# Substitutions in a nanobody against NolR

The target is the putative nodulation protein NolR.

Target sequence: MANPVRLKILSIISNEEIRVSELGERLEISQSALSQHLSILREGGLVVTRREAQSIFYSTGHPGVLKLLRSLKDIYAVPMSE

Starting nanobody: QVQLVESGGGLVQAGGSLRLSCAASGFTFSGKNVYWYRQAPGKEREWVAAINEELRTSRYADSVKGRFTISRDNAKNTVYLQMNSLKPEDTAVYYCNVKDWTPSNRPYPYWGQGTQVTVSA

Modelled complex:
């Protein structure tokens, strides 16, 4: 979980559910780069996926992720979910 | 057994209000992310709102922002969705969902059976 992009992904999906295509647009990274990051998060058991028709959605509520994000927010006094 | 039961749906005129409830048994909502989804006939199930106790945030889909409010009452083990200024486009079955994890670190989301909301013109 030390990668800045994966932290940003977790920050976004801890507060909403988002379609993969929209997540890539919001992060301004390629779909292939996003797919690699998401694969790492899925293998780590940190995210929930939901398939609806041809779309894949991501969310999280992992207790460790939420505590980490809360701790980072408290330490830096900067919203991680922006 | 974990069980989520939605209630409070019904028929309401456009511009009206409804308050949905999601009561949990077999676990507690405390410390968990809870979501509301909806599914209109012939459409994909879509996310509507989420409440995050750890981060103390609530978020809404653009289509309902400013009209819907999600809240939780941990003492009653219940999550609510207050729906104001209802439109015919809000007609759907509404589901609550909780994002949980097994002790072996595997995601295990739970769904309720849904409650019907019908908004007449």
């Amino acid at each position: 979980m030390a990668n800045p992009v994966r932290l940003k992904i977790l920050s976004i999906i801890s507060n909403e559910e988002i379609r993969v295509s929209e997540l890539g647009e919001r992060l301004e990274i390629s779909q292939s780069a996003l797919s690699q990051h998401l694969s790492i998060l899925r293998e780590g058991g940190l995210v929930v996926t939901r398939r609806e028709a041809q779309s894949i959605f991501y969310s999280t509520g992992h207790p460790g992720v939420l505590k980490l994000l809360r701790s980072l927010k408290d330490i830096y006094a900067v919203p991680m979910s922006e | 057994q974990v069980q989520l039961v939605e209630s409070g749906g019904g028929l309401v005129q456009a511009g009206g209000s409804l308050r949905l409830s999601c009561a949990a048994s077999g676990f507690t909502f405390s410390g968990k992310n809870v979501y509301w989804y909806r599914q209109a006939p012939g459409k994909e199930r879509e996310w509507v709102a989420a409440i995050n106790e750890e981060l103390r945030t609530s978020r809404y889909a653009d289509s309902v922002k400013g009209r819907f409010t999600i809240s939780r009452d941990n003492a009653k083990n219940t999550v609510y969705l207050q729906m104001n200024s209802l439109k015919p486009e809000d007609t759907a079955v509404y589901y609550c969902n909780v994002k949980d994890w097994t002790p072996s670190n595997r995601p295990y989301p739970y769904w309720g059976q849904g409650t019907q909301v019908t908004v007449s013109a």

All structures and outcomes here come from computation, not experiment.

## N52I/W101E

Q: Would dropping N52I/W101E mean missing a better binder?

A: No, predicted binding declines sharply. In the starting template, binder N52 hydrogen-bonds to the target's S14 backbone, while W101 in CDR3 bonds to the G45 backbone and lies against target residues L46–V48 and T60–H62. The variant cannot be placed reliably, plausibly because glutamate cannot replace that broad aromatic surface, though N52I may contribute.

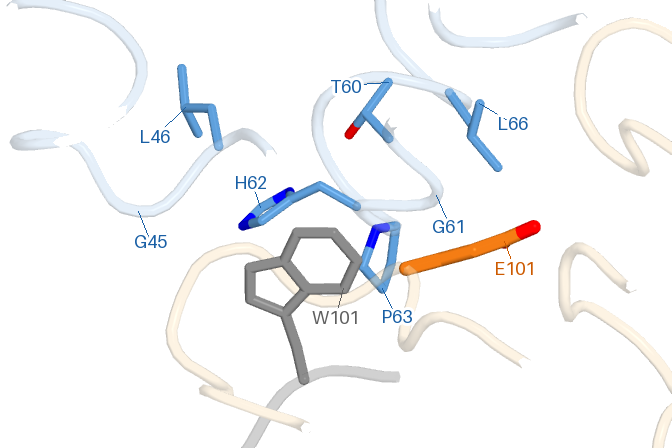
W101E laid onto the template's pose near target G45 and H62, with the old side chain gray, the new orange and target residues blue. These views use one predicted model apiece and draw its polar contacts as dashes; the text follows the consensus of the predictions, so the two can differ.

## Y35R/R59N

Q: Does Y35R/R59N do anything to binding?

A: Yes, it greatly weakens predicted binding. Template Y35 touches target E16 and S59 and hydrogen-bonds to the T60 backbone, while binder R59 meets N15 and forms a salt bridge with E16. No dependable pose emerges, so neither substitution can be singled out.

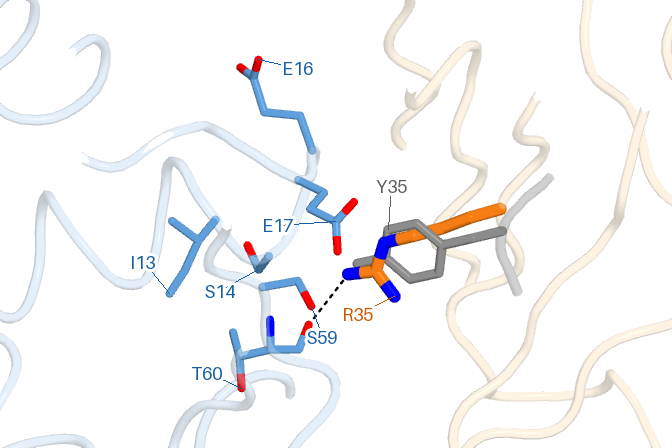
Y35R near target E16, S59 and T60.

## W101R/N105S

Q: Is binding impaired by W101R/N105S?

A: Yes, severely, in the prediction. Besides the tryptophan, this replaces binder N105, which hydrogen-bonds to target H62 and the G44 backbone. Arginine may fit poorly and serine fall short, but without a credible pose this remains inference.

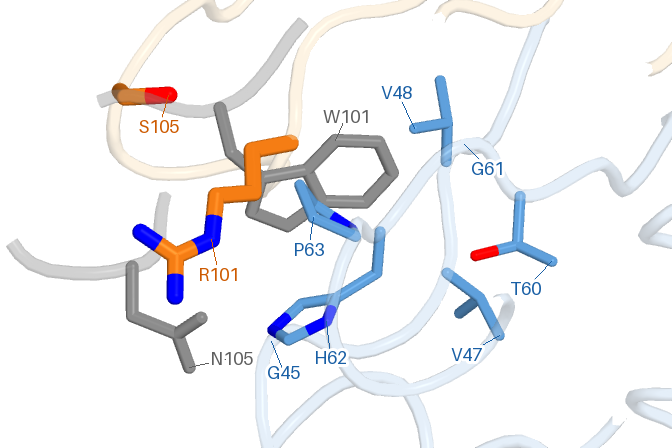
W101R/N105S near target G45, V48 and H62.

## W101I/N105S

Q: Would W101I/N105S hurt the binder's grip?

A: Yes, the modelled grip is far weaker, again with no reliable pose. Isoleucine is hydrophobic but lacks tryptophan's flat ring and hydrogen-bond donor. Hydrophobicity alone may be insufficient, although the accompanying N105S could also be responsible.

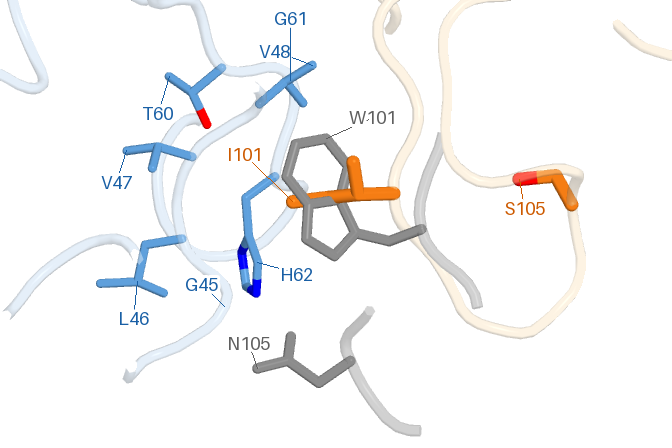
W101I/N105S near target G45, T60 and H62.

## R106L/P107V

Q: I'm tempted to drop R106L/P107V. Would I miss a better binder?

A: Yes, it is predicted to bind better and becomes the template. Binder position 106 makes no lasting contact either way, and V107 rests on target V48 as proline did. Binder W101 gains contact with target P63, and N52 a hydrogen bond to target N15. CDR3 may settle differently, but the substituted residues' own contacts do not explain the gain.

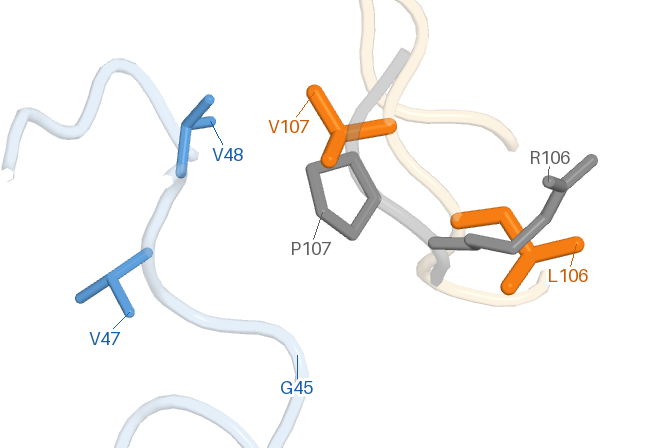
R106L/P107V near target G45, V47 and V48.

## R59Q/K99R

Q: Does R59Q/K99R affect binding at all?

A: Yes, computed binding falls steeply. Binder Q59 retains contact with target N15 and adds E16. At binder position 99, packing against target V48 gives way to an E17 salt bridge and an S59 hydrogen bond, but the arginine sits near target R50. That repulsion, and lost hydrogen bonds from binder Y35 and N52, may outweigh the gains.

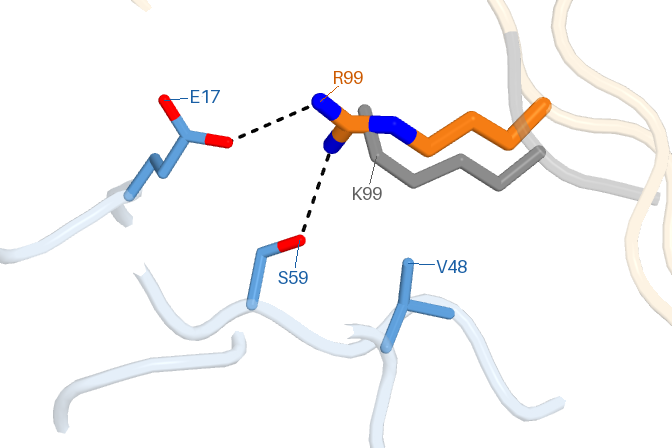
K99R near target E17, V48 and S59.

## T57V/R59Y

Q: Does T57V/R59Y impair binding?

A: Yes, predicted binding is heavily impaired. Binder T57 hydrogen-bonds to target N15; valine, similar in shape but lacking the hydroxyl, only grazes it. Binder Y59 lies against target N15 and E16 but offers that glutamate no positive charge. Either loss could matter.

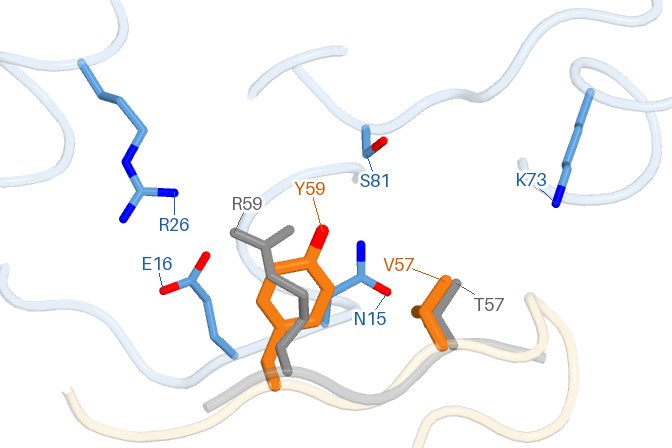
T57V/R59Y near target N15, E16 and R26.

## N33V/E54V

Q: Would N33V/E54V loosen the binder's hold?

A: No, it is expected to improve it, and both substitutions join the template. Binder V33 gives up hydrogen bonds to the target's S14 and T60 backbones, making only glancing contacts. Binder V54 loses target K67 but still meets L66 and R70, and its backbone bonds to R70. Valine may suit the nonpolar L66 better than glutamate does, though neither substitution is tested alone.

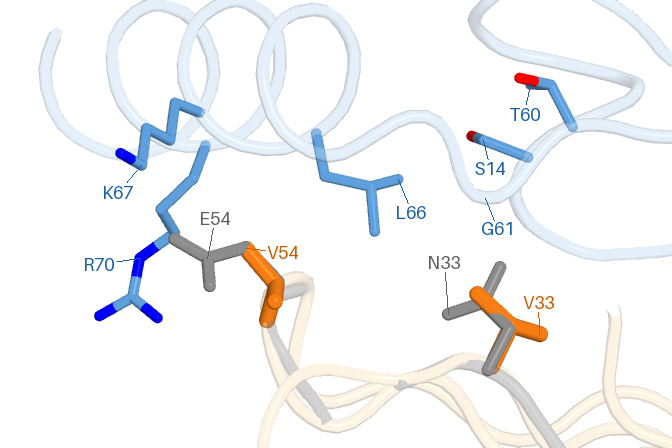
N33V/E54V near target S14, T60, L66 and R70.

## R56D/P109V

Q: Would discarding R56D/P109V cost us a better binder?

A: Yes, predicted binding improves, making this the template. Binder R56 held a positive charge beside target R70, whereas aspartate forms a salt bridge with it. Turning repulsion into attraction is the likeliest explanation, although binder V109 also brushes target V48, and binder Y35 regains a T60 backbone bond that the previous template lacked.

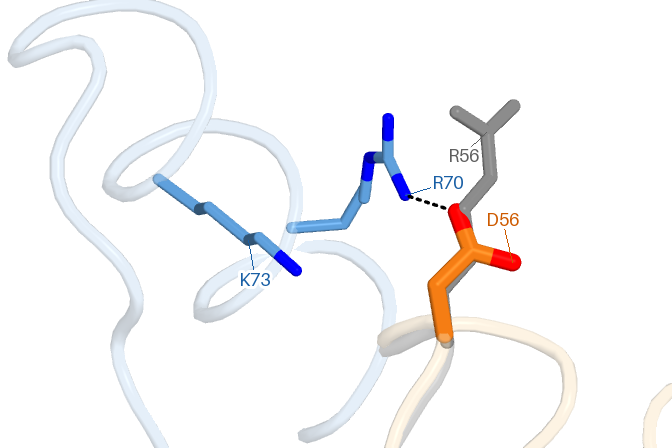
R56D near target R70 and K73.

## G31D/L55R

Q: Does G31D/L55R make any difference to binding?

A: Yes, modelled binding is much weaker. Binder position 31 only skims target L66 either way. Binder L55 nestles against target L69 and R70, its backbone bonding to K73; arginine keeps only L69 of these, adding hydrogen bonds to S11 and S14. A positive charge probably suits this hydrophobic, basic patch poorly.

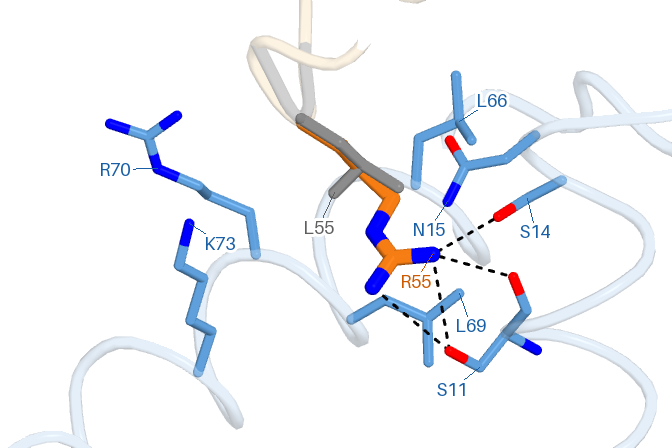
L55R near target S11, S14, L69 and R70.

## D56W/T57L

Q: Is binding impaired by D56W/T57L?

A: Yes, it is predicted to suffer. Binder W56 still touches target R70, and binder L57 target N15, but the respective salt bridge and hydrogen bond disappear. Nonpolar bulk seems a poor replacement for these polar pairings.

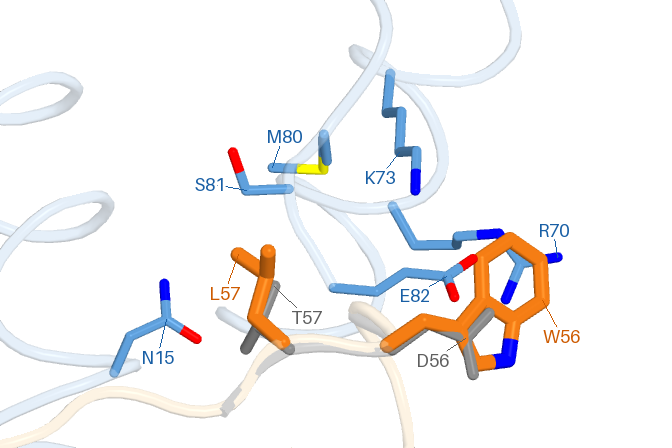
D56W/T57L near target N15, R70 and K73.

## Y35H/N105Q

Q: Would Y35H/N105Q hurt the binder's grip?

A: No, predicted binding holds about steady, and the template stays. Binder H35 trades target S59 and T60 for contact with E16, while binder Q105 loses the hydrogen bonds to target G44 and H62. Those bonds appear dispensable, unless new contacts from binder V33 and N52 compensate.

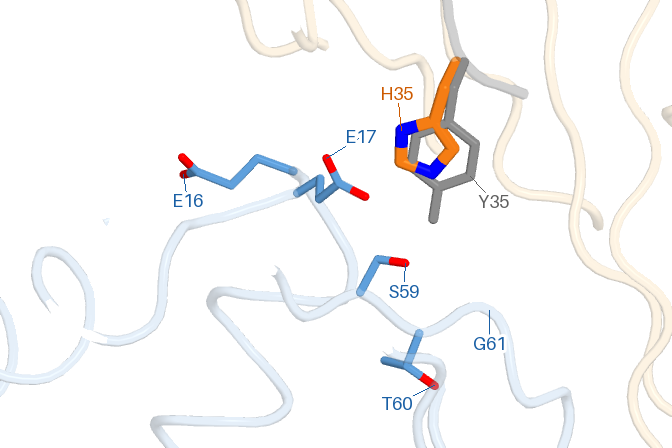
Y35H near target E16, S59 and T60.

## L55W/R59G

Q: If I drop L55W/R59G, do I miss a better binder?

A: No, computed binding declines. Binder W55 reaches target S11, S14 and N15 but leaves R70, and G59 forfeits the salt bridge with target E16. Binder V54 and T57 also lose hydrogen bonds, suggesting that the pair unsettles CDR2.

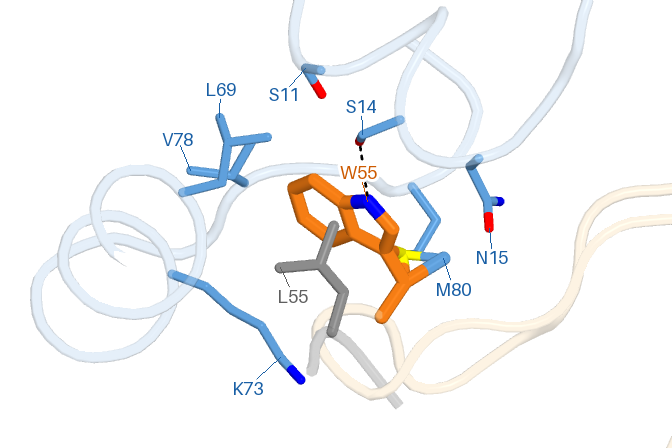
L55W near target S14, N15, L69 and K73.

## S30R/S58T

Q: Does S30R/S58T do anything to binding?

A: Not really; it is predicted to be neutral and is not carried forward. Neither binder position makes sustained contact with the target before or after, which probably explains the tolerance.

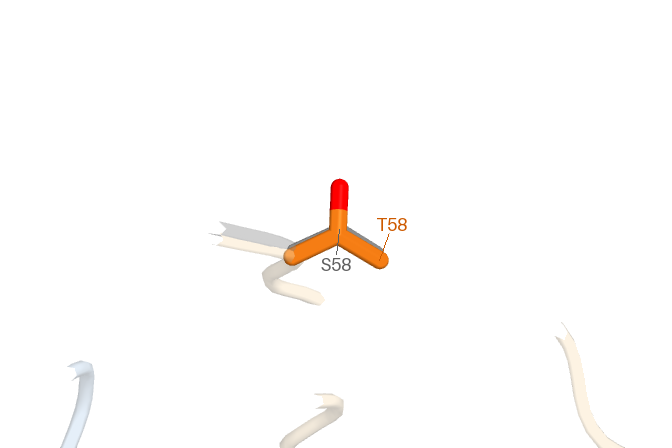
S58T, with no target residue close enough to draw.

## Y35I/L55I

Q: Does binding suffer with Y35I/L55I?

A: Yes, modelled binding weakens. Binder I35 loses target S59 and T60 and, unlike histidine, finds no replacement. Binder I55 keeps target L69 and K73, but neither it nor V54 now packs against R70. Branching closer to the backbone may spoil that fit, though either substitution could be responsible.

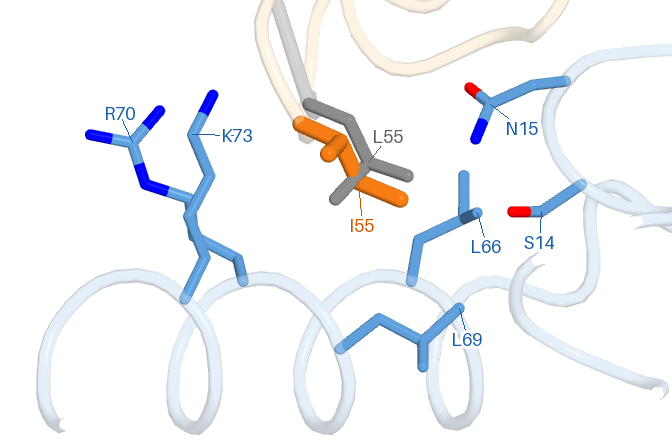
L55I near target L69, R70 and K73.

## N52S/R59K

Q: Would N52S/R59K weaken the binder's hold?

A: No, it is expected to stay about the same, so the template remains. Binder S52 loses the bond to the target's S14 backbone, and K59 keeps target N15 without the E16 salt bridge. Neither interaction seems essential, though extra packing by binder V33 and L55 may offset their loss.

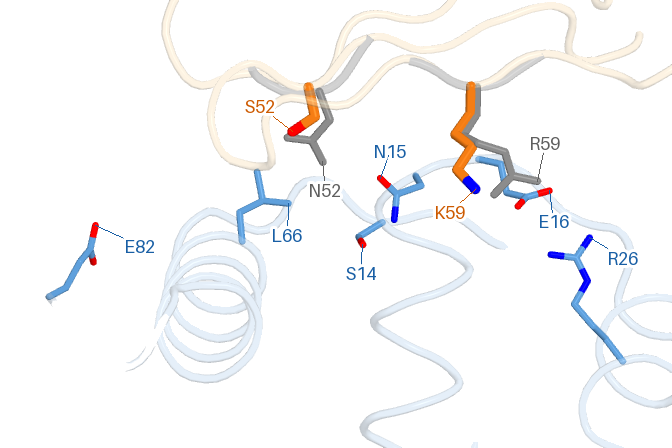
N52S/R59K near target S14, N15 and E16.

## What this target wants

The best design carries N33V/E54V/R56D/R106L/P107V/P109V and is predicted to bind far better than the starting nanobody.

Final sequence: QVQLVESGGGLVQAGGSLRLSCAASGFTFSGKVVYWYRQAPGKEREWVAAINEVLDTSRYADSVKGRFTISRDNAKNTVYLQMNSLKPEDTAVYYCNVKDWTPSNLVYVYWGQGTQVTVSA

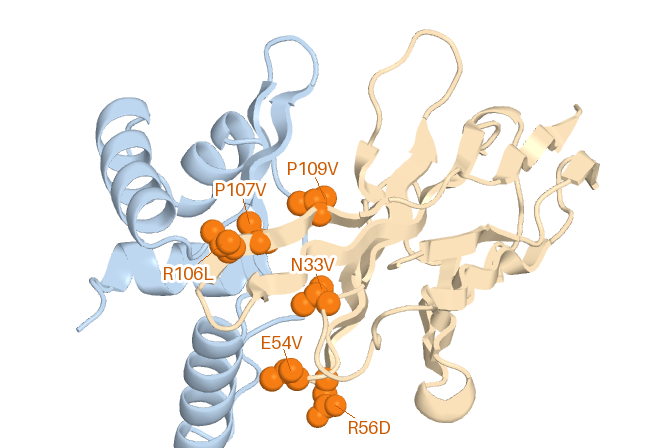
The final complex, with the target pale blue, the binder pale orange and side chains that differ from the start as orange spheres.

In CDR2, the predictions favor nonpolar V54 and L55 against target L66, L69 and R70, an acidic D56 facing R70, and T57's hydroxyl for target N15. At binder position 59, only the variant retaining a positive charge holds level.

In CDR3, they favor keeping the large aromatic W101 across target V47, V48 and T60–P63, with binder K99 and V107 against V48. Binder position 35 appears to prefer a ring, tyrosine or histidine. Framework residues Y37, E44, R45, W47 and W111 meet the target's charged surface around E17, R50 and E52, but go untested.

The predictions argue against replacing binder W101 or L55, putting positive charge near target R70 or arginine near target R50, and trading the polar pairings at binder positions 56 and 57 for hydrophobic contact. Because every variant pairs substitutions, each single-position preference remains an inference.